Q: The target is the molybdopterin synthase catalytic subunit from Alphaproteobacteria.

Target sequence: MKVFFQKKKIIFHTELKKFSSKNKFSGSISSFLGKVRPHRNRKEIQFLEIEFYKKMAYYQAERNLKKILSKIQIDDFLIIHRYGKLYPSENIILVLVASEHRKDGLTFTKKSVEWFKKEITFWKKETFHSHSSWVQPEYE

Starting minibinder: NSSMSAQIDRVLMIIKEQLKEDLEEGKVDKEVIEIYEEAIDQAEKKGGNPELIKEARELVKKMQ

Computed backbone of the complex, before any changes:
Amino acid sequence: MKVFFQKKKIIFHTELKKFSSKNKFSGSISSFLGKVRPHRNRKEIQFLEIEFYKKMAYYQAERNLKKILSKIQIDDFLIIHRYGKLYPSENIILVLVASEHRKDGLTFTKKSVEWFKKEITFWKKETFHSHSSWVQPEYE
Amino acid sequence: NSSMSAQIDRVLMIIKEQLKEDLEEGKVDKEVIEIYEEAIDQAEKKGGNPELIKEARELVKKMQ
């Protein structure tokens, strides 16, 4: 059971295959994949920058996941969250949960994602493009 | 598109609530105290609300 904070991209199909193979006796794999949005308030986002204090983030994750694990029985989990410079549509967070029954896995997935969105101490900065003209291709 | 100061103050509020919970549990080692101190220092360098910083530091002192 591990949490990773990393700059490098998250390759979902590779991580899913490894995680599923590691958990041969689990009845369910639950997943969540969060992506960088392409727009905010009709403005195109050029990129997102995420800063954080690494030791605090790992401490917070450990605290919160222990609380969830005290209430919900699962076989394994993997959480990968990116930081640094991220571009629209890139994967930003992956949560994988192996459990005997789907209810526990889905509940753990929901609670952990909600925590990462609300309570982890990230600083986020969005940089926007100046306006540009889109040249539409001709399809005929 | 949140302002940086609003995000820093949100972080300080989260840290304050965590500090209160850790104080109630009564089991905080020196490494955890140092983690809190560094996070508060980083929030201050980024222009965090002075009143929130003061409150967070007072809670850290109670851990010592």

A: All structures and outcomes here come from comparing computed models, not from measurements.

Q: Does Ile8Val/Val32Leu loosen the binder's hold on the target?

A: No, the predicted hold is about the same. Binder position 8 only grazes the target's Trp123 either way, and Leu32 rests against the target's Tyr59 as valine did. Only improvements are carried forward, so the starting sequence remains the working design.

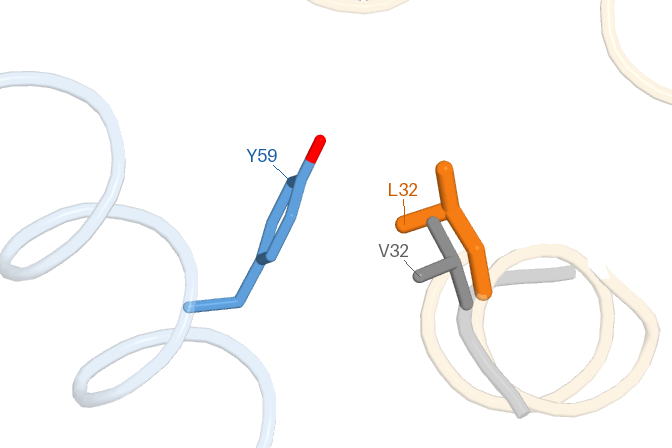
Val32Leu is shown beside the target's Tyr59, with the old side chain gray, the new one orange and target residues blue. In every panel, a dashed line is a polar contact in that particular model; the text follows the consensus of the predictions, so the two can differ.

Q: Good or bad for binding: Gln7Glu/Gln18Glu?

A: Bad, by prediction. Glu18 keeps a hydrogen bond to the target's Gln60 and adds a salt bridge to its Arg63, but Glu7 loses both the packing against the target's Lys124 and the hydrogen bond to its backbone. Either mutation could be responsible.

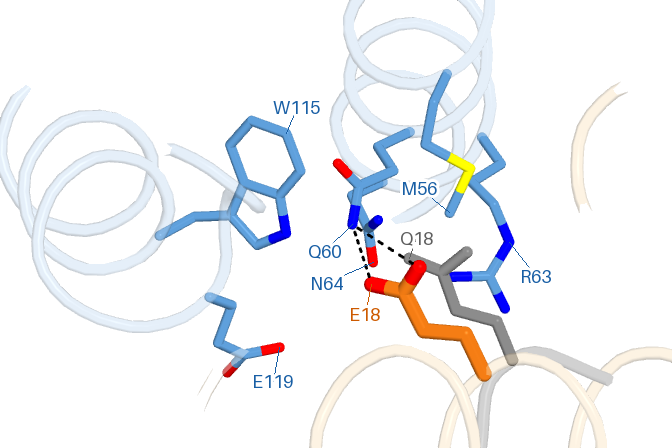
Gln18Glu is shown with the target's Gln60, Arg63 and Asn64.

Q: How does Val11Leu/Asp22Tyr affect affinity?

A: Predicted affinity decreases. Leu11 covers the target's Thr121 and Trp123 as valine did. Tyr22 lies against the target's Tyr59 and Arg63 but gives up aspartate's hydrogen bond and salt bridge to them. That may be the cost, even though the binder's Glu25 now pairs with the arginine.

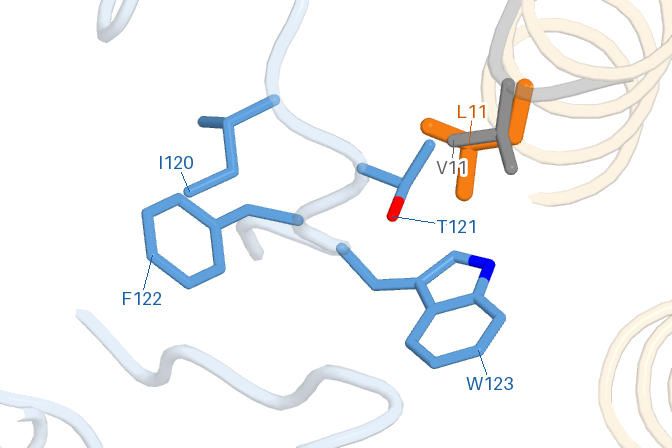
Val11Leu is shown with the target's Thr121 and Trp123.

Q: Does the Gln18Met/Gln42Arg mutant bind more tightly than the working design?

A: Yes, it is predicted to bind more tightly, and it becomes the working design. On the first helix, Met18 trades a hydrogen bond to the target's Gln60 for packing across its Met56, Tyr59, Gln60 and Arg63, a patch that plausibly suits a flexible, nonpolar chain. On the second helix, Gln42 only brushed the target's Trp123, whereas Arg42 lies against its Tyr53. The credit cannot be divided between the mutations.

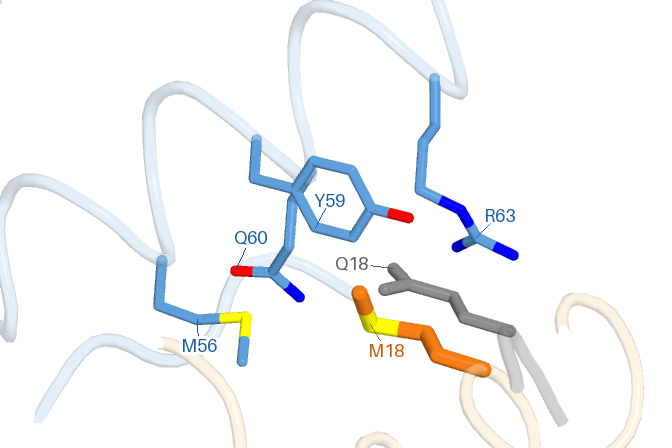
Gln18Met is shown among the target's Met56, Tyr59, Gln60 and Arg63.

Q: Is binding diminished in the Arg10Trp/Glu38Leu mutant?

A: Yes, modelled binding is diminished. Trp10 gains contact with the target's Glu119 and Thr121 but loses arginine's hydrogen bond to the backbone of its Lys118. Leu38 meets the target's Tyr53 as glutamate did. The contacts do not settle which change matters.

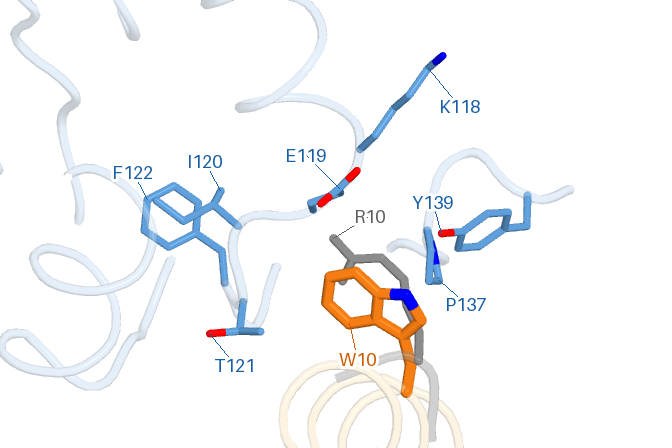
Arg10Trp is shown with the target's Lys118, Glu119, Thr121 and Pro137.

Q: Would one expect Arg10Ala/Ala39Phe to bind less well than the working design?

A: No, comparable binding is expected, and neither mutation is kept. Ala10 also loses the bond to the target's Lys118, while Phe39 extends beyond the target's Tyr53 to its Met56, Thr121 and Trp123. A loss and a gain may cancel, or both may be small.

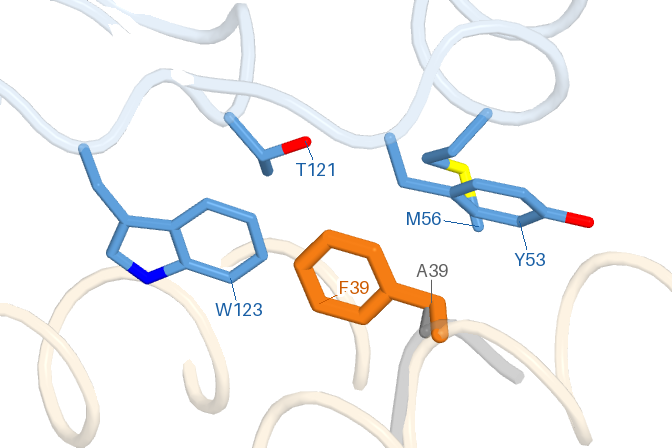
Ala39Phe is shown among the target's Tyr53, Met56, Thr121 and Trp123.

Q: Does Ile14Arg/Asp22Tyr weaken the binder's hold?

A: Yes, the predicted hold is greatly reduced. Arg14 adds hydrogen bonds to the target's backbone from Lys118 to Ile120, but Tyr22 again forfeits the polar links to its Tyr59 and Arg63. The binder shifts position, and its Met18 leaves the target's Met56 and Tyr59. The new bonds apparently cannot make up for the disturbed fit.

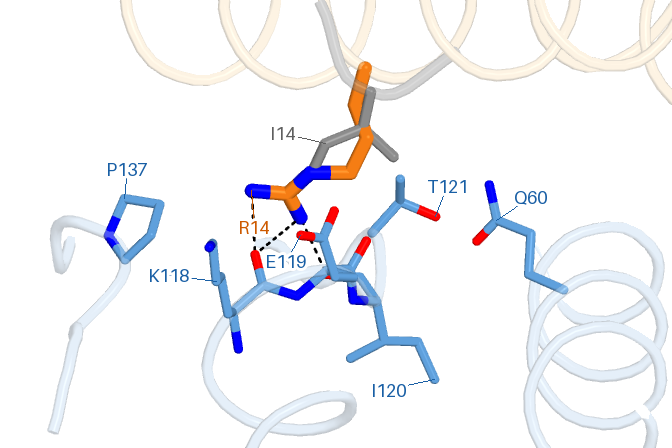
Ile14Arg is shown with the target's Lys118, Glu119, Ile120 and Thr121.

Q: Is Val11Ser/Val32Ile good or bad for binding?

A: Good, by prediction, and both mutations join the working design. Ser11 stays against the target's Thr121 and Trp123 and adds a hydrogen bond to the tryptophan, which the binder's Met4 now contacts too. Ile32 offers the target's Tyr59 a slightly larger nonpolar group than valine did. Either mutation might supply the gain.

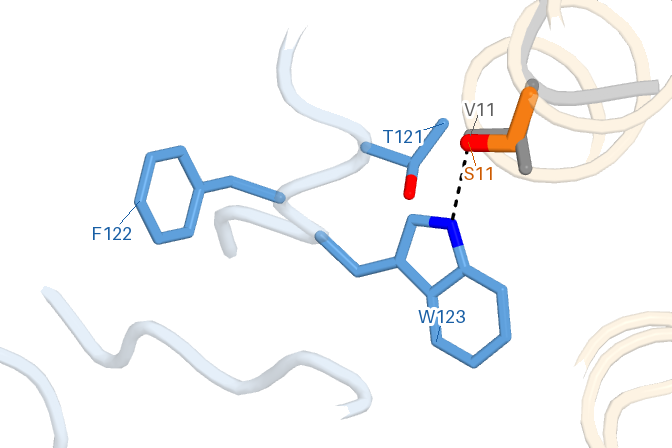
Val11Ser is shown with the target's Thr121, Phe122 and Trp123.

Q: What does Ile8Met/Met18Glu do to affinity?

A: Computed affinity decreases. Met8 keeps isoleucine's contact with the target's Trp123, though the binder's Met4 loses its own. Glu18 forms hydrogen bonds to the target's Gln60 and Asn64 and a salt bridge to its Arg63, but abandons its Met56 and Tyr59. Nonpolar coverage may be worth more here than polar bonds, which must compete with water.

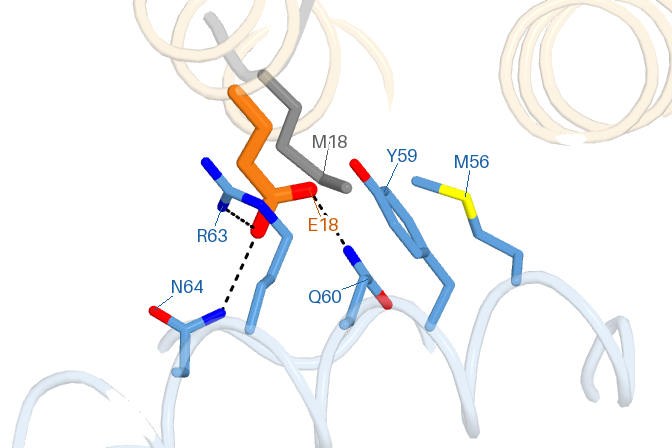
Met18Glu is shown with the target's Met56, Tyr59, Gln60, Arg63 and Asn64.

Q: Does Ile8Asn/Glu38Pro bind more tightly than the working design?

A: No, less tightly in the model. Asn8 replaces packing on the target's Trp123 with a hydrogen bond, while the binder's Ser11 loses its bond to that residue. Pro38 still touches the target's Tyr53, but proline lacks a backbone amide hydrogen and may strain the second helix.

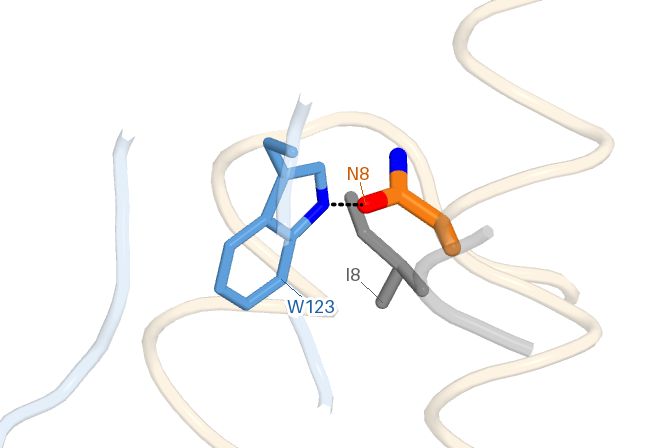
Ile8Asn is shown beside the target's Trp123.

Q: Does Glu38Val/Ala43Met diminish binding?

A: No, predicted binding is about level, so the working design stands. Val38 meets the target's Tyr53 and Met43 its Trp123, just as their predecessors did. The extra length of methionine finds no new partner.

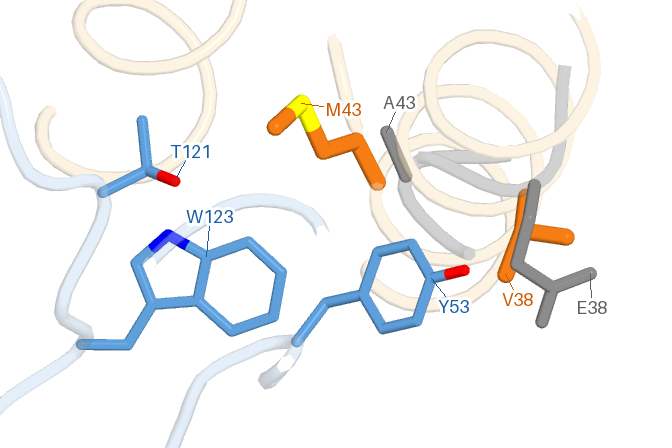
Ala43Met and Glu38Val are shown with the target's Tyr53, Thr121 and Trp123.

Q: Would one anticipate weaker binding from Met18Glu/Ile32Lys?

A: Yes, weaker binding is predicted. Glu18 again bonds to the target's Gln60 while letting go of its Met56 and Tyr59. Lys32 still reaches that tyrosine but brings a charge to a formerly nonpolar contact. Both Glu18 mutants suggest that methionine's packing matters, although neither isolates it.

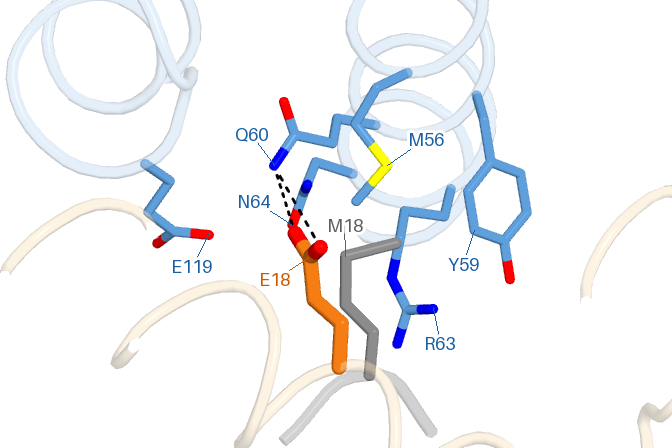
Met18Glu is shown among the target's Met56, Tyr59, Gln60 and Arg63.

Q: Does Ile14Phe/Ala43Ile reduce the hold on the target?

A: Yes, the modelled hold is reduced. Phe14 leaves the target's Thr121 for its Gln60 and Glu119, and Ile43 keeps alanine's contact with its Trp123. The binder's Gln7, Ile8 and Met18 each lose some packing, which suggests that the added bulk unsettles the first helix.

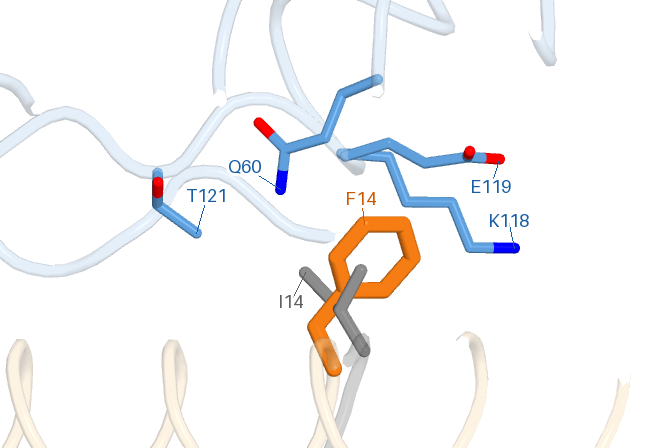
Ile14Phe is shown with the target's Gln60, Glu119 and Thr121.

Q: Good or bad for binding: Met4Leu/Glu17Lys?

A: Neither, by prediction, and the pair is not kept. Leu4 only skims the target's Trp123, where methionine made firmer contact. Glu17 had no consistent partner, and Lys17 scarcely reaches the target's Glu119. Both positions seem peripheral.

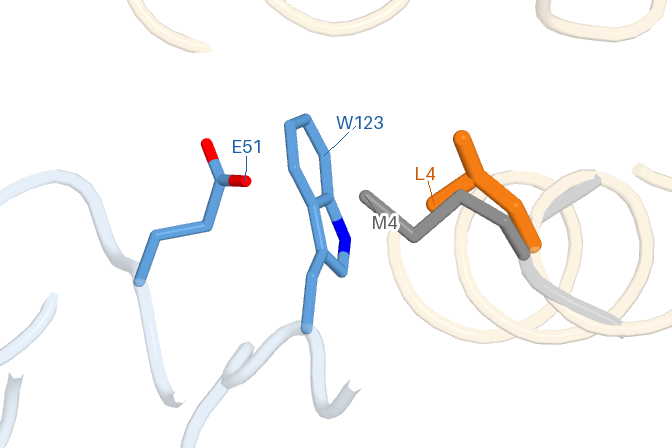
Met4Leu is shown with the target's Glu51 and Trp123.

Q: How does affinity respond to Met4Asn/Lys46Tyr?

A: Predicted affinity shows no clear change, so the working design stays. Asn4 contacts the target's Trp134 instead of its Trp123. Tyr46 retains lysine's packing on the target's Trp123 but loses the salt bridge to its Glu51. New contacts between the first helix and the target's Val135 and Pro137 may compensate.

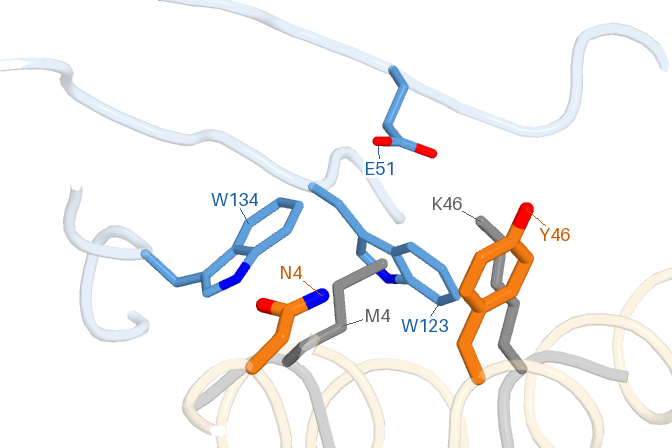
Met4Asn and Lys46Tyr are shown with the target's Glu51, Trp123 and Trp134.

Q: Is Arg10Ala/Ile35Ser a tighter binder than the working design?

A: No, it is predicted to bind far less tightly. Ala10 loses the bond to the target's Lys118, and little Ser35 hardly reaches its Lys55 and Met56, where isoleucine sat. Since Arg10Ala was tolerated alongside Ala39Phe, suspicion falls on position 35, though phenylalanine may have masked a cost earlier.

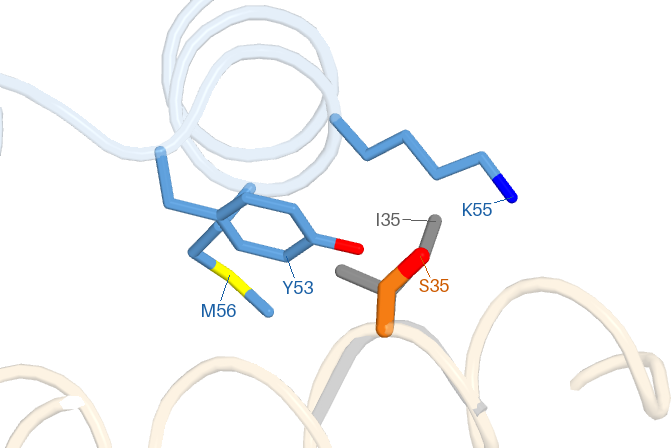
Ile35Ser is shown with the target's Tyr53, Lys55 and Met56.

Q: Is binding diminished with Gln7Met/Ser11Thr?

A: No, computed binding is much the same, and neither mutation is adopted. Thr11 has a hydroxyl like serine and preserves the hydrogen bond to the target's Trp123. Met7 loses the backbone bond to the target's Lys124 but reaches its Trp134. The binder's Ser3 also bonds to the target's Trp134 and Gln136, perhaps evening the balance.

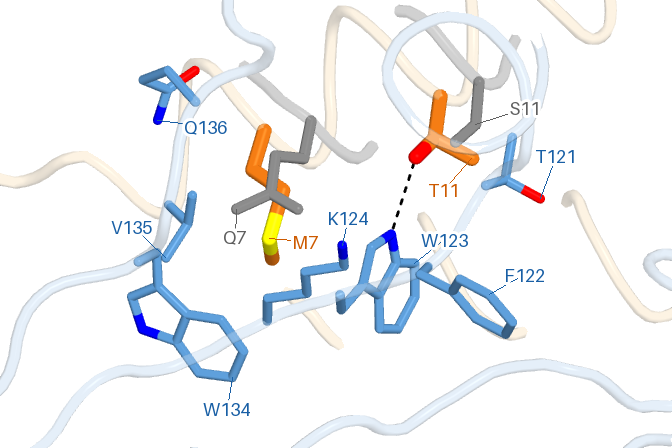
Gln7Met and Ser11Thr are shown with the target's Thr121, Trp123, Lys124 and Trp134.

Q: Should one expect Gln7Tyr/Ile35Tyr to bind less well than the working design?

A: Yes, weaker binding is expected. Tyr7 touches the target's Lys124 without glutamine's backbone bond. Tyr35 keeps contact with the target's Lys55 but loses its Met56, as does the binder's Met18. A broad ring may fit this spot less well than compact isoleucine.

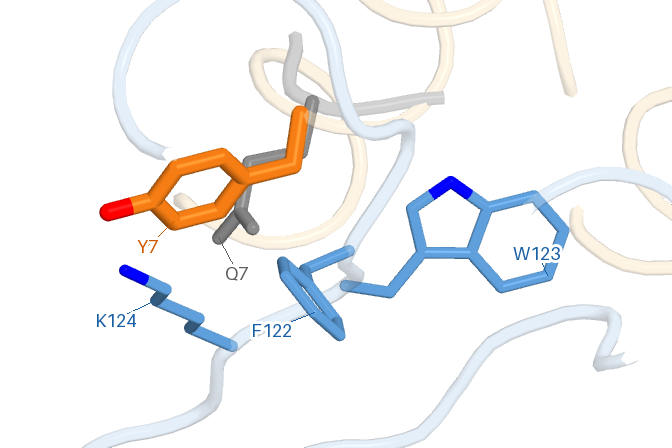
Gln7Tyr is shown with the target's Phe122, Trp123 and Lys124.

Q: Does Asp22Ala/Ile35Glu loosen the hold?

A: Yes, the predicted hold is much weaker. Ala22 cannot make aspartate's hydrogen bond to the target's Tyr59 or its salt bridge to the target's Arg63. Glu35 lies against the target's Tyr53 and Lys55 but misses its Met56. The binder's Met18 and Tyr36 lose packing too, so polar and nonpolar losses probably combine.

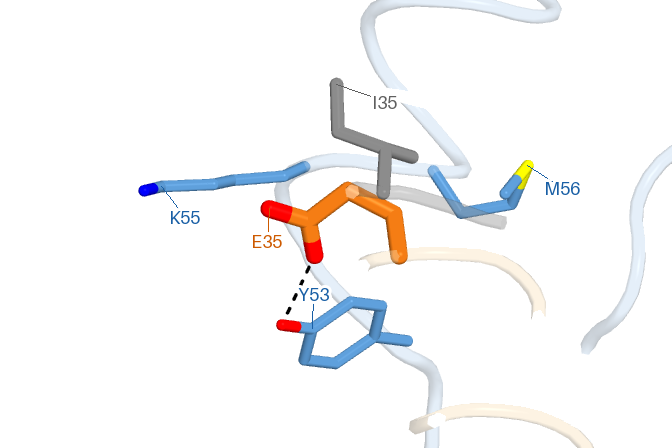
Ile35Glu is shown with the target's Tyr53, Lys55 and Met56.

Q: Which design comes out best overall?

A: The one carrying Val11Ser/Gln18Met/Val32Ile/Gln42Arg. It is predicted to bind far better than the start, with a confidently modelled interface.

Final sequence: NSSMSAQIDRSLMIIKEMLKEDLEEGKVDKEIIEIYEEAIDRAEKKGGNPELIKEARELVKKMQ

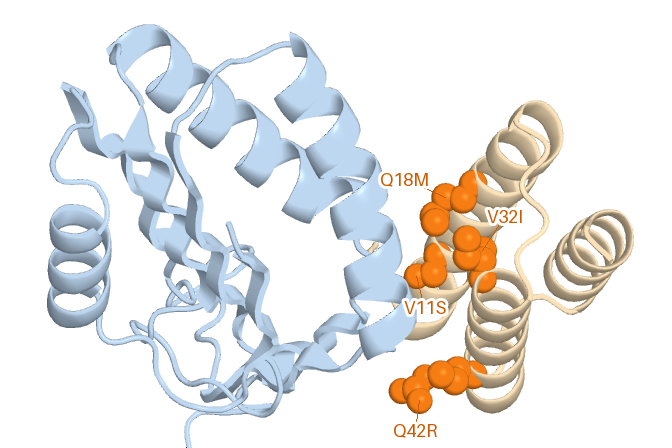
The final complex is shown with the target pale blue, the binder pale orange and the side chains that differ from the start as orange spheres.

Q: What does this target want from a binder?

A: The predictions favor nonpolar cover over the target's Met56 and Tyr59, supplied by the binder's Met18, Ile32, Ile35 and Tyr36. Beside that patch, the binder's acidic Glu21 and Asp22 pair with the target's Arg63, and every mutant that replaces Asp22 fares worse.

Around the target's Thr121 and Trp123, the favored design has a small hydroxyl side chain at binder position 11, flanked by Ile8 and Ile14. The binder's Arg42 rests on the target's Tyr53. The bonds made by the binder's Gln7, Arg10 and Lys46 appear replaceable when other contacts form.

The predictions argue against glutamate at binder position 18, serine, glutamate or tyrosine at 35, arginine or phenylalanine at 14, and probably proline within the second helix. These preferences are inferred from paired mutations, but one pattern recurs: extra hydrogen bonds or salt bridges do not rescue a mutant that gives up the central packing.